Student: The target is ubiquitin-conjugating enzyme E2 W: MSDAATRRLMKELAQLKSEAPEGLLVDNTSTSNDLKQWKIGVVGAEGTLYAGEVFMLQFTFGPQYPFNSPEVMFVGETIPAHPHIYSNGHICLSILSDDWTPALSVQSVCLSILSMLSSSKEKKHPIDDAIYVRTCSKNPSKTRWWFHDDSV

The starting minibinder is: QITEEEWDEAFEAIREKRERLSRKMFRVLSYILAYLILLKEGNEESKKWARRELKKQLRKLPKIKKKMNKNEEILLKVIEEFRKEIEKQ

Folding the sequences together gives this model.
């Protein structure tokens, strides 16, 4: 990861630790030592289908951050059931792909995901979930690199 | 000299005004600012890449500038001042 990417991520982490938005859980254990992987808790807002539920987001930063988006997915045993969140934790959100720009941040992504959760009227995965999950997992090296974190 | 705080303030200004910018202008300003940072702080290989990519973004501006709103005009002026400062080096 470049020096510029590292400096940007250090500033984003400091801001999140000092001024975390409501619904985000960030502490000293949230990041890897080299800053390449972050785990941030998100808490469902009151008055929504996810009120009080806690989920874990994993961010993985490539060498060209912030020119390229982070890779972001839900991880752990609790994956939210949502029409734009697959059962394997993958997230359908345009700012994680074609709409990403360097002006967006980890906080921007977290807030967009919280907004997405808050606006849902149903707790179910996308209609194509079974096909998507099977098709994605047929590429183990790509799936392991992106979604399973090789920390094991 | 452009301070790290001034860089951060410029990104925050773009982010805060996101809903008031056209999608194309939001993208172009975001990338220009990021490439300017790389021109200031990058190694020689990164600076060469940033110069090429910056030129691509700058070529998009003439068409986009024809229909700018006030927020876009303000942000573009800030970015142009940063660019002038980088070019003095």
């Amino acid at each position: 990861m470049s020096d510029a990417a590292t400096r940007r991520l250090m500033k984003e982490l400091a801001q999140l630790k000092s001024e975390a938005p409501e619904g985000l859980l960030v502490d000293n254990t949230s990041t890897s030592n080299d800053l390449k992987q972050w785990k941030i808790g998100v808490v469902g807002a009151e008055g929504t289908l996810y009120a009080g539920e806690v989920f874990m987001l994993q961010f993985t930063f490539g060498p060209q951050y912030p020119f390229n988006s982070p890779e972001v997915m839900f991880v752990g045993e609790t994956i939210p059931a949502h029409p734009h969140i697959y059962s394997n934790g993958h997230i359908c959100l345009s700012i994680l792909s074609d709409d990403w720009t360097p002006a967006l941040s980890v906080q921007s992504v977290c807030l967009s995901i919280l907004s997405m959760l808050s606006s849902s009227k149903e707790k179910k995965h996308p209609i194509d979930d079974a096909i998507y999950v099977r098709t994605c997992s047929k590429n183990p090296s790509k799936t392991r690199w992106w979604f399973h974190d090789d920390s094991v | 000299q452009i301070t790290e705080e001034e860089w951060d303030e410029a990104f925050e200004a773009i982010r805060e005004k996101r809903e008031r910018l056209s999608r194309k202008m939001f993208r172009v300003l975001s990338y220009i600012l990021a490439y300017l940072i790389l021109l200031k702080e990058g190694n020689e290989e990164s600076k060469k890449w940033a110069r090429r990519e910056l030129k691509k973004q700058l070529r998009k501006l003439p068409k986009i500038k024809k229909k700018m709103n006030k927020n876009e005009e303000i942000l573009l002026k800030v970015i142009e001042e940063f660019r002038k400062e980088i070019e003095k080096q």

Tutor: Every structure and binding outcome here is computed, with no experimental measurement behind it.

Student: The binder's R18, in helix 1, packs on the target's L104, and its E41, in helix 2, forms a salt bridge with the target's R7. Does R18V+E41Y enhance binding?

Tutor: No, predicted binding drops sharply, and no reliable complex emerges. Valine has less reach than arginine, and tyrosine lacks the charge to pair with R7. Either could be responsible.

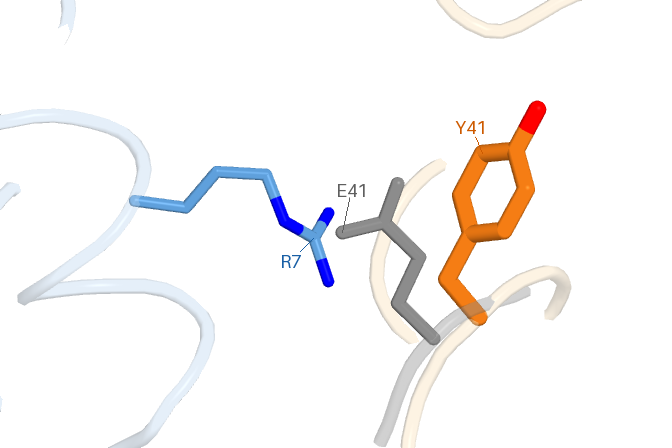
E41Y near the target's R7, with the old side chain gray, the new one orange and target residues blue. These views use one predicted model apiece and draw its polar contacts as dashes; only those that persist from model to model count as bonds in the text.

Student: In binder helix 2, R23 forms a salt bridge with the target's D99, while R27 hydrogen-bonds to the backbone of D98 and W100 and rests on T101. Is R23Y+R27M an improvement or a regression?

Tutor: A predicted regression, with an uncertain pose. Removing both positive charges beside an acidic loop probably hurts, and methionine cannot replace arginine's hydrogen bonds.

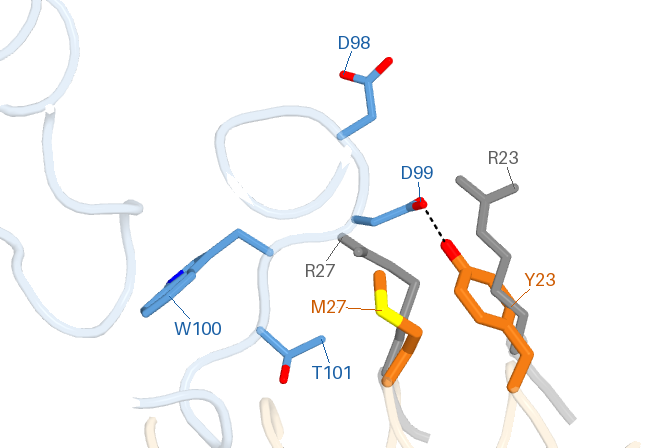
R23Y and R27M beside target residues D98, D99, W100 and T101.

Student: The binder's E4, in helix 1, pairs with the target's K11, and K48, in helix 3, has no steady target contact. Is E4D+K48R beneficial, detrimental or neutral?

Tutor: Beneficial in the prediction, so this becomes the working design. The shorter D4 only grazes K11, and R48 makes no lasting contact. The contacts don't explain the gain, but that salt bridge seems dispensable.

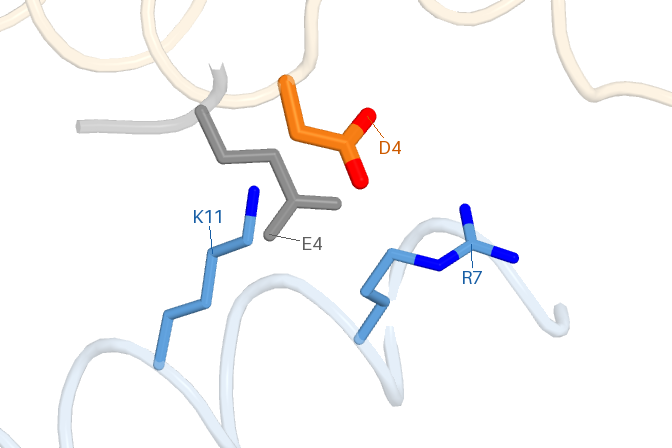
E4D with the target's R7 and K11.

Student: F11, in binder helix 1, lies against the target's A103. Would you expect F11V to loosen the hold?

Tutor: Yes, the modelled hold loosens greatly, leaving no trustworthy pose. Alanine offers only a methyl group, so the binder may need a large side chain to reach and cover it.

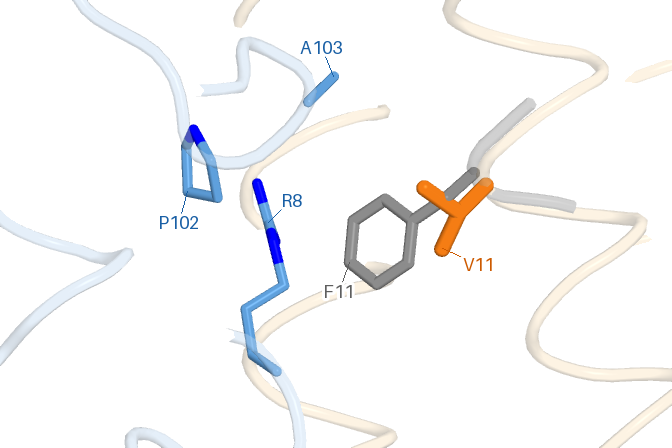
F11V near the target's R8, P102 and A103.

Student: Y31, in binder helix 2, packs on the target's F67, T101 and P102 and hydrogen-bonds to the F67 backbone. Does Y31L strengthen binding?

Tutor: No, computed binding is far weaker, and the binder cannot be placed with confidence. Leucine has neither the ring nor the hydroxyl, so either loss might matter.

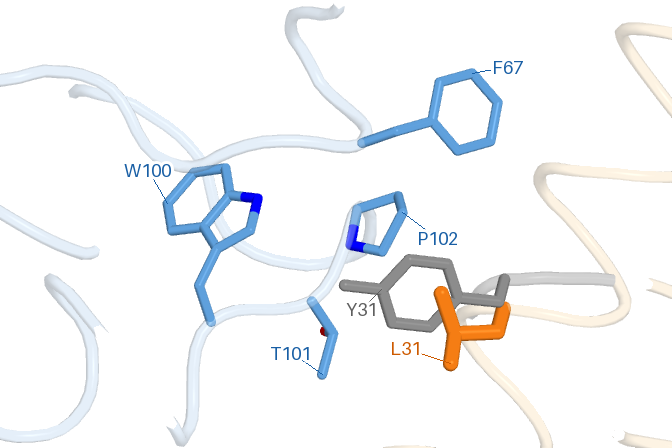
Y31L among target residues F67, W100, T101 and P102.

Student: F11V+E45Y again changes the binder's ring on target A103, along with a helix 3 residue that has no stable contact. Improvement or regression?

Tutor: A large predicted regression, without a dependable pose. F11V does that alone, so we learn only that E45Y doesn't rescue it.

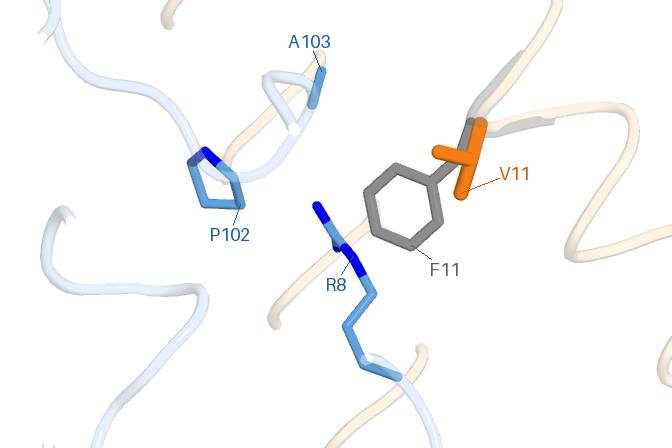
F11V beside R8, P102 and A103 of the target.

Student: Back to the binder's Y31, with its ring on target F67, T101 and P102 and its hydrogen bond to F67. Which label fits Y31F: beneficial, detrimental or neutral?

Tutor: Beneficial, as modelled, and it joins E4D+K48R in the working design. F31 keeps the packing and gives up the hydrogen bond. Set beside leucine, this suggests that the flat aromatic ring is what counts. The hydroxyl may cost more to strip of water than its bond repays.

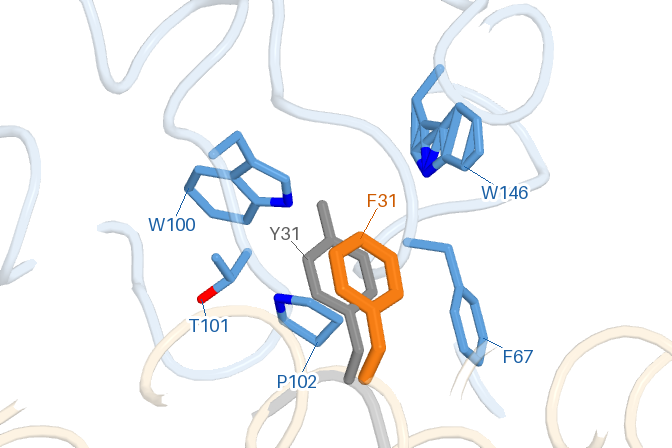
Y31F with target residues F67, W100, T101, P102 and W146.

Student: In binder helix 2, F26 covers the target's T101, A103 and L104, and Y35 leans on F67. Would F26L+Y35Q loosen the grip?

Tutor: Yes, the predicted grip is much looser, and no convincing complex forms. Both mutations take a ring off a largely nonpolar surface, which probably costs packing, though I can't divide the blame.

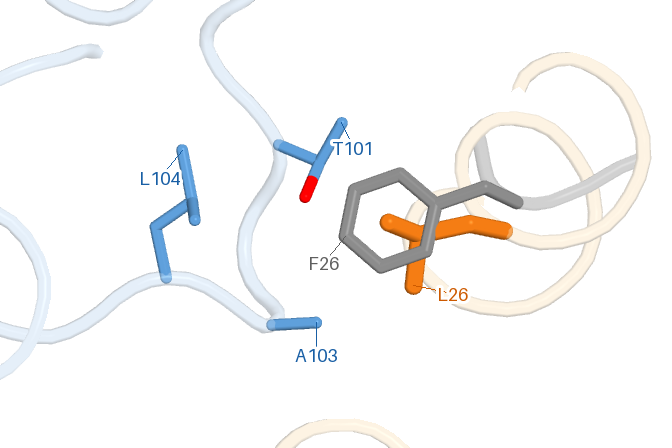
F26L beside the target's T101, A103 and L104.

Student: Does R18E, at the helix 1 arginine that packs on the target's L104, enhance binding?

Tutor: No, it greatly reduces predicted binding, and the pose is unreliable. This time position 18 changes alone. Glutamate may be too short to cover L104, or the reversed charge may disturb the binder itself.

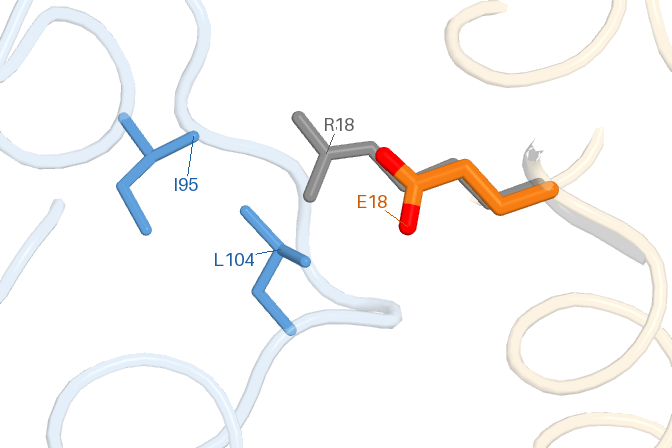
R18E near the target's I95 and L104.

Student: In the working design, the binder's F11 touches both P102 and A103 of the target. Is F11D a step forward or back?

Tutor: A long step back in the prediction, with no credible pose. Aspartate puts a small, charged group against nonpolar residues. Since nonpolar valine also fares badly, size or ring shape probably matters as well.

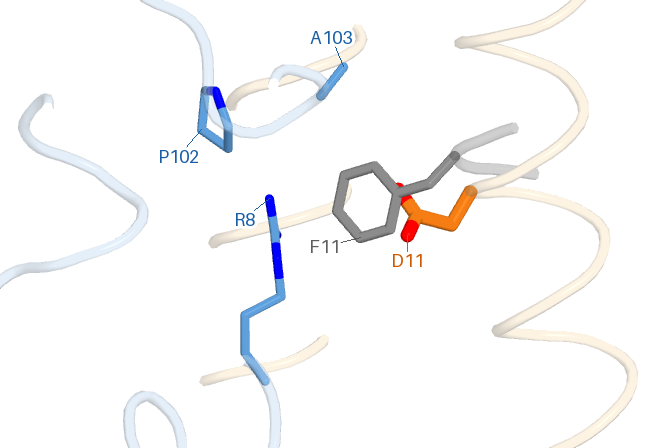
F11D with the target's R8, P102 and A103.

Student: The binder's R18 still rests on target L104, while its R23 now only brushes D99. Is R18L+R23K beneficial, detrimental or neutral?

Tutor: Strongly detrimental by prediction, and the placement is uncertain. Lysine keeps the charge at 23, and every design replacing R18 has suffered, so I suspect R18L. Hydrophobicity alone may not substitute for arginine, though R23K could contribute.

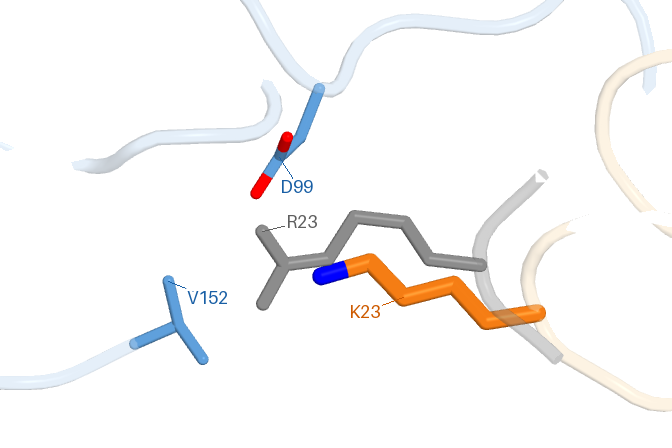
R23K near the target's D99 and V152.

Student: In binder helix 2, F26 packs on target T101, A103 and L104, and F31 on F67, T101 and P102. Would you expect F26W+F31L to weaken the hold?

Tutor: Yes, the computed hold is far weaker, with no well-defined complex. Leucine at 31 has already proved costly alone and could account for this. Tryptophan might crowd position 26, but this design can't show that.

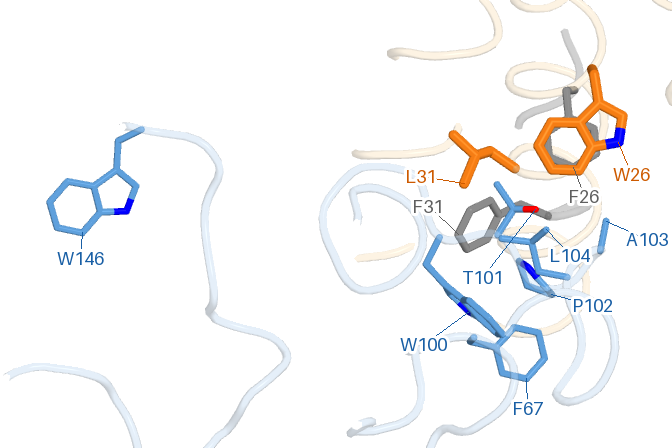
F26W and F31L with target residues F67, W100, T101, P102, A103, L104 and W146.

Student: A34, in binder helix 2, sits against the target's F67 and P102. Does A34V improve binding?

Tutor: No, predicted binding falls steeply, and no pose is reliable. The helix probably lies so close to the target here that valine's extra methyl groups don't fit. Valine also favors helices less than alanine does.

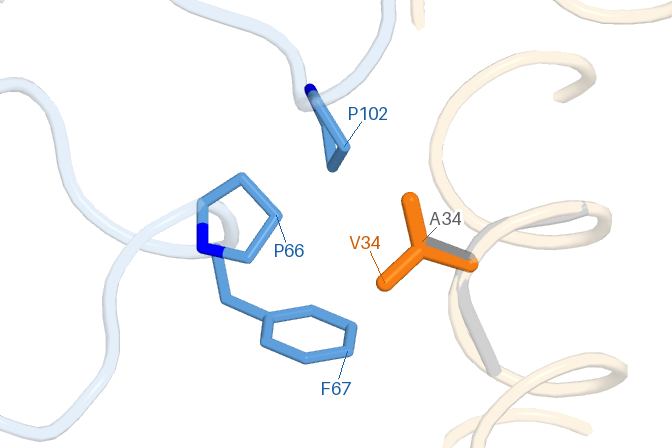
A34V, overlaid on the working design's pose, with the target's P66, F67 and P102.

Student: R15, in binder helix 1, hydrogen-bonds to the backbone of target A103. The binder's E41 packs on target R7 and forms a salt bridge with it. Is R15K+E41R an improvement or a regression?

Tutor: A severe predicted regression, without a dependable structure for the complex. R41 would face another positive charge at R7, and lysine may not reproduce R15's hydrogen bond. Repulsion is plausible, but neither mutation is isolated.

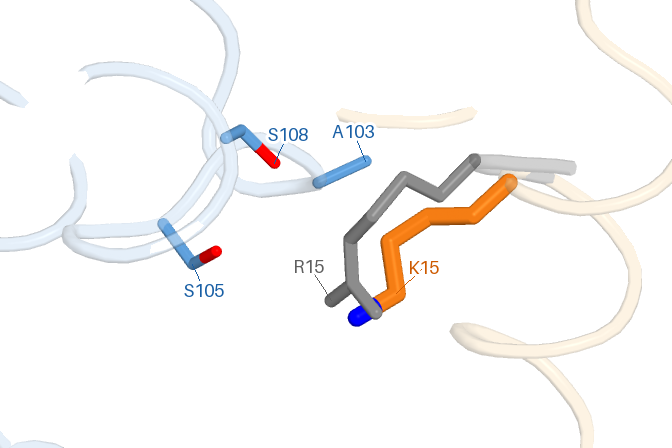
R15K near the target's A103, S105 and S108.

Student: L38, in binder helix 2, packs on the target's F67, and E53, in helix 3, makes no lasting contact. What label does L38R+E53Q get?

Tutor: Neutral: predicted binding is about the same, so the working design stays. R38 still packs on F67, presumably through its hydrocarbon stem, and Q53 stays clear of the target. Elsewhere, the binder's S30 loses its packing on T101. Position 38 seems to have room for a longer side chain.

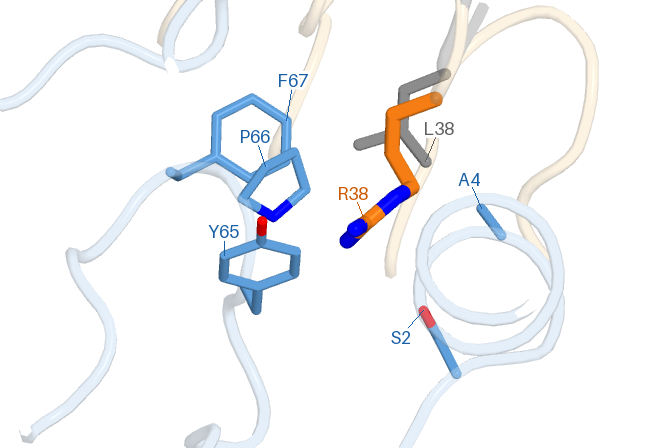
L38R with target residues S2, A4, Y65, P66 and F67.

Student: In binder helix 1, D8 forms a salt bridge with target K11, and R15 bonds to the A103 backbone. Would D8E+R15E loosen the hold?

Tutor: Yes, it loosens in the model. E8 keeps the salt bridge and also packs on K11. E15 touches A103 but loses the hydrogen bond, since a carboxylate cannot donate one to a backbone carbonyl. That loss is the likelier cause, though the mutations come together.

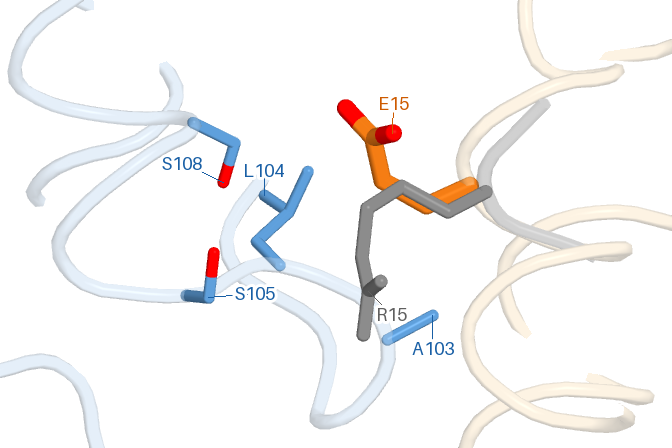
R15E beside the target's A103, L104, S105 and S108.

Student: The binder's L38 lies on target F67, and its E44 has no steady contact. Does L38W+E44K enhance binding?

Tutor: Yes, predicted binding improves, and both mutations enter the working design. W38 keeps F67 and also reaches the target's A4, A5 and P66, while K44 makes no stable contact. The binder's D8 gains a hydrogen bond to Q15, and its R23 gains one to the D98 backbone. The broad tryptophan ring probably helps by covering more nonpolar surface, but E44K may share the credit.

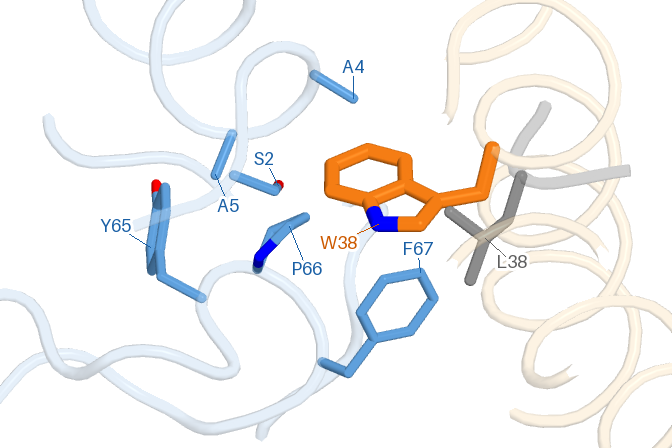
L38W with target residues S2, A4, A5, Y65, P66 and F67.

Student: Which design is best overall?

Tutor: The one carrying E4D+Y31F+L38W+E44K+K48R. It is predicted to bind far better than the start, with a confidently modelled interface. Its sequence is: QITDEEWDEAFEAIREKRERLSRKMFRVLSFILAYLIWLKEGNKESKRWARRELKKQLRKLPKIKKKMNKNEEILLKVIEEFRKEIEKQ

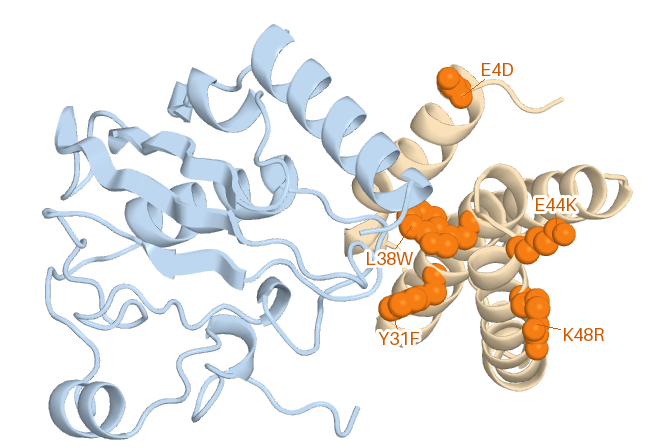
The whole final complex, with the target pale blue, the binder pale orange and side chains that differ from the start as orange spheres.

Student: So what does this target want from a binder?

Tutor: The predictions favor close nonpolar packing on two target loops, around F67 and from T101 to L104, mostly by binder helix 2. They favor phenylalanine at binder positions 11 and 31 and a small alanine at 34. F26 and Y35 add aromatic cover, although they are only ever changed alongside other residues. Position 38 accepts bulk, with tryptophan extending toward the target's A4, A5 and P66. The binder's I14, S30 and W49 also make contact but are untested.

Around that core, the favored designs place acidic D8 and E41 opposite the target's K11 and R7, and arginines at 15, 23 and 27 against the A103 backbone and the D98 to W100 stretch. Support for these comes from contacts and paired mutations. R18 also seems worth keeping, even though its L104 contact is absent from the final model.

The predictions argue against replacing the ring at 11 or 31 with a smaller side chain, enlarging A34, or putting an acid at 11 or 18. More tentatively, they discourage removing or reversing the charges at 15, 23, 27 and 41.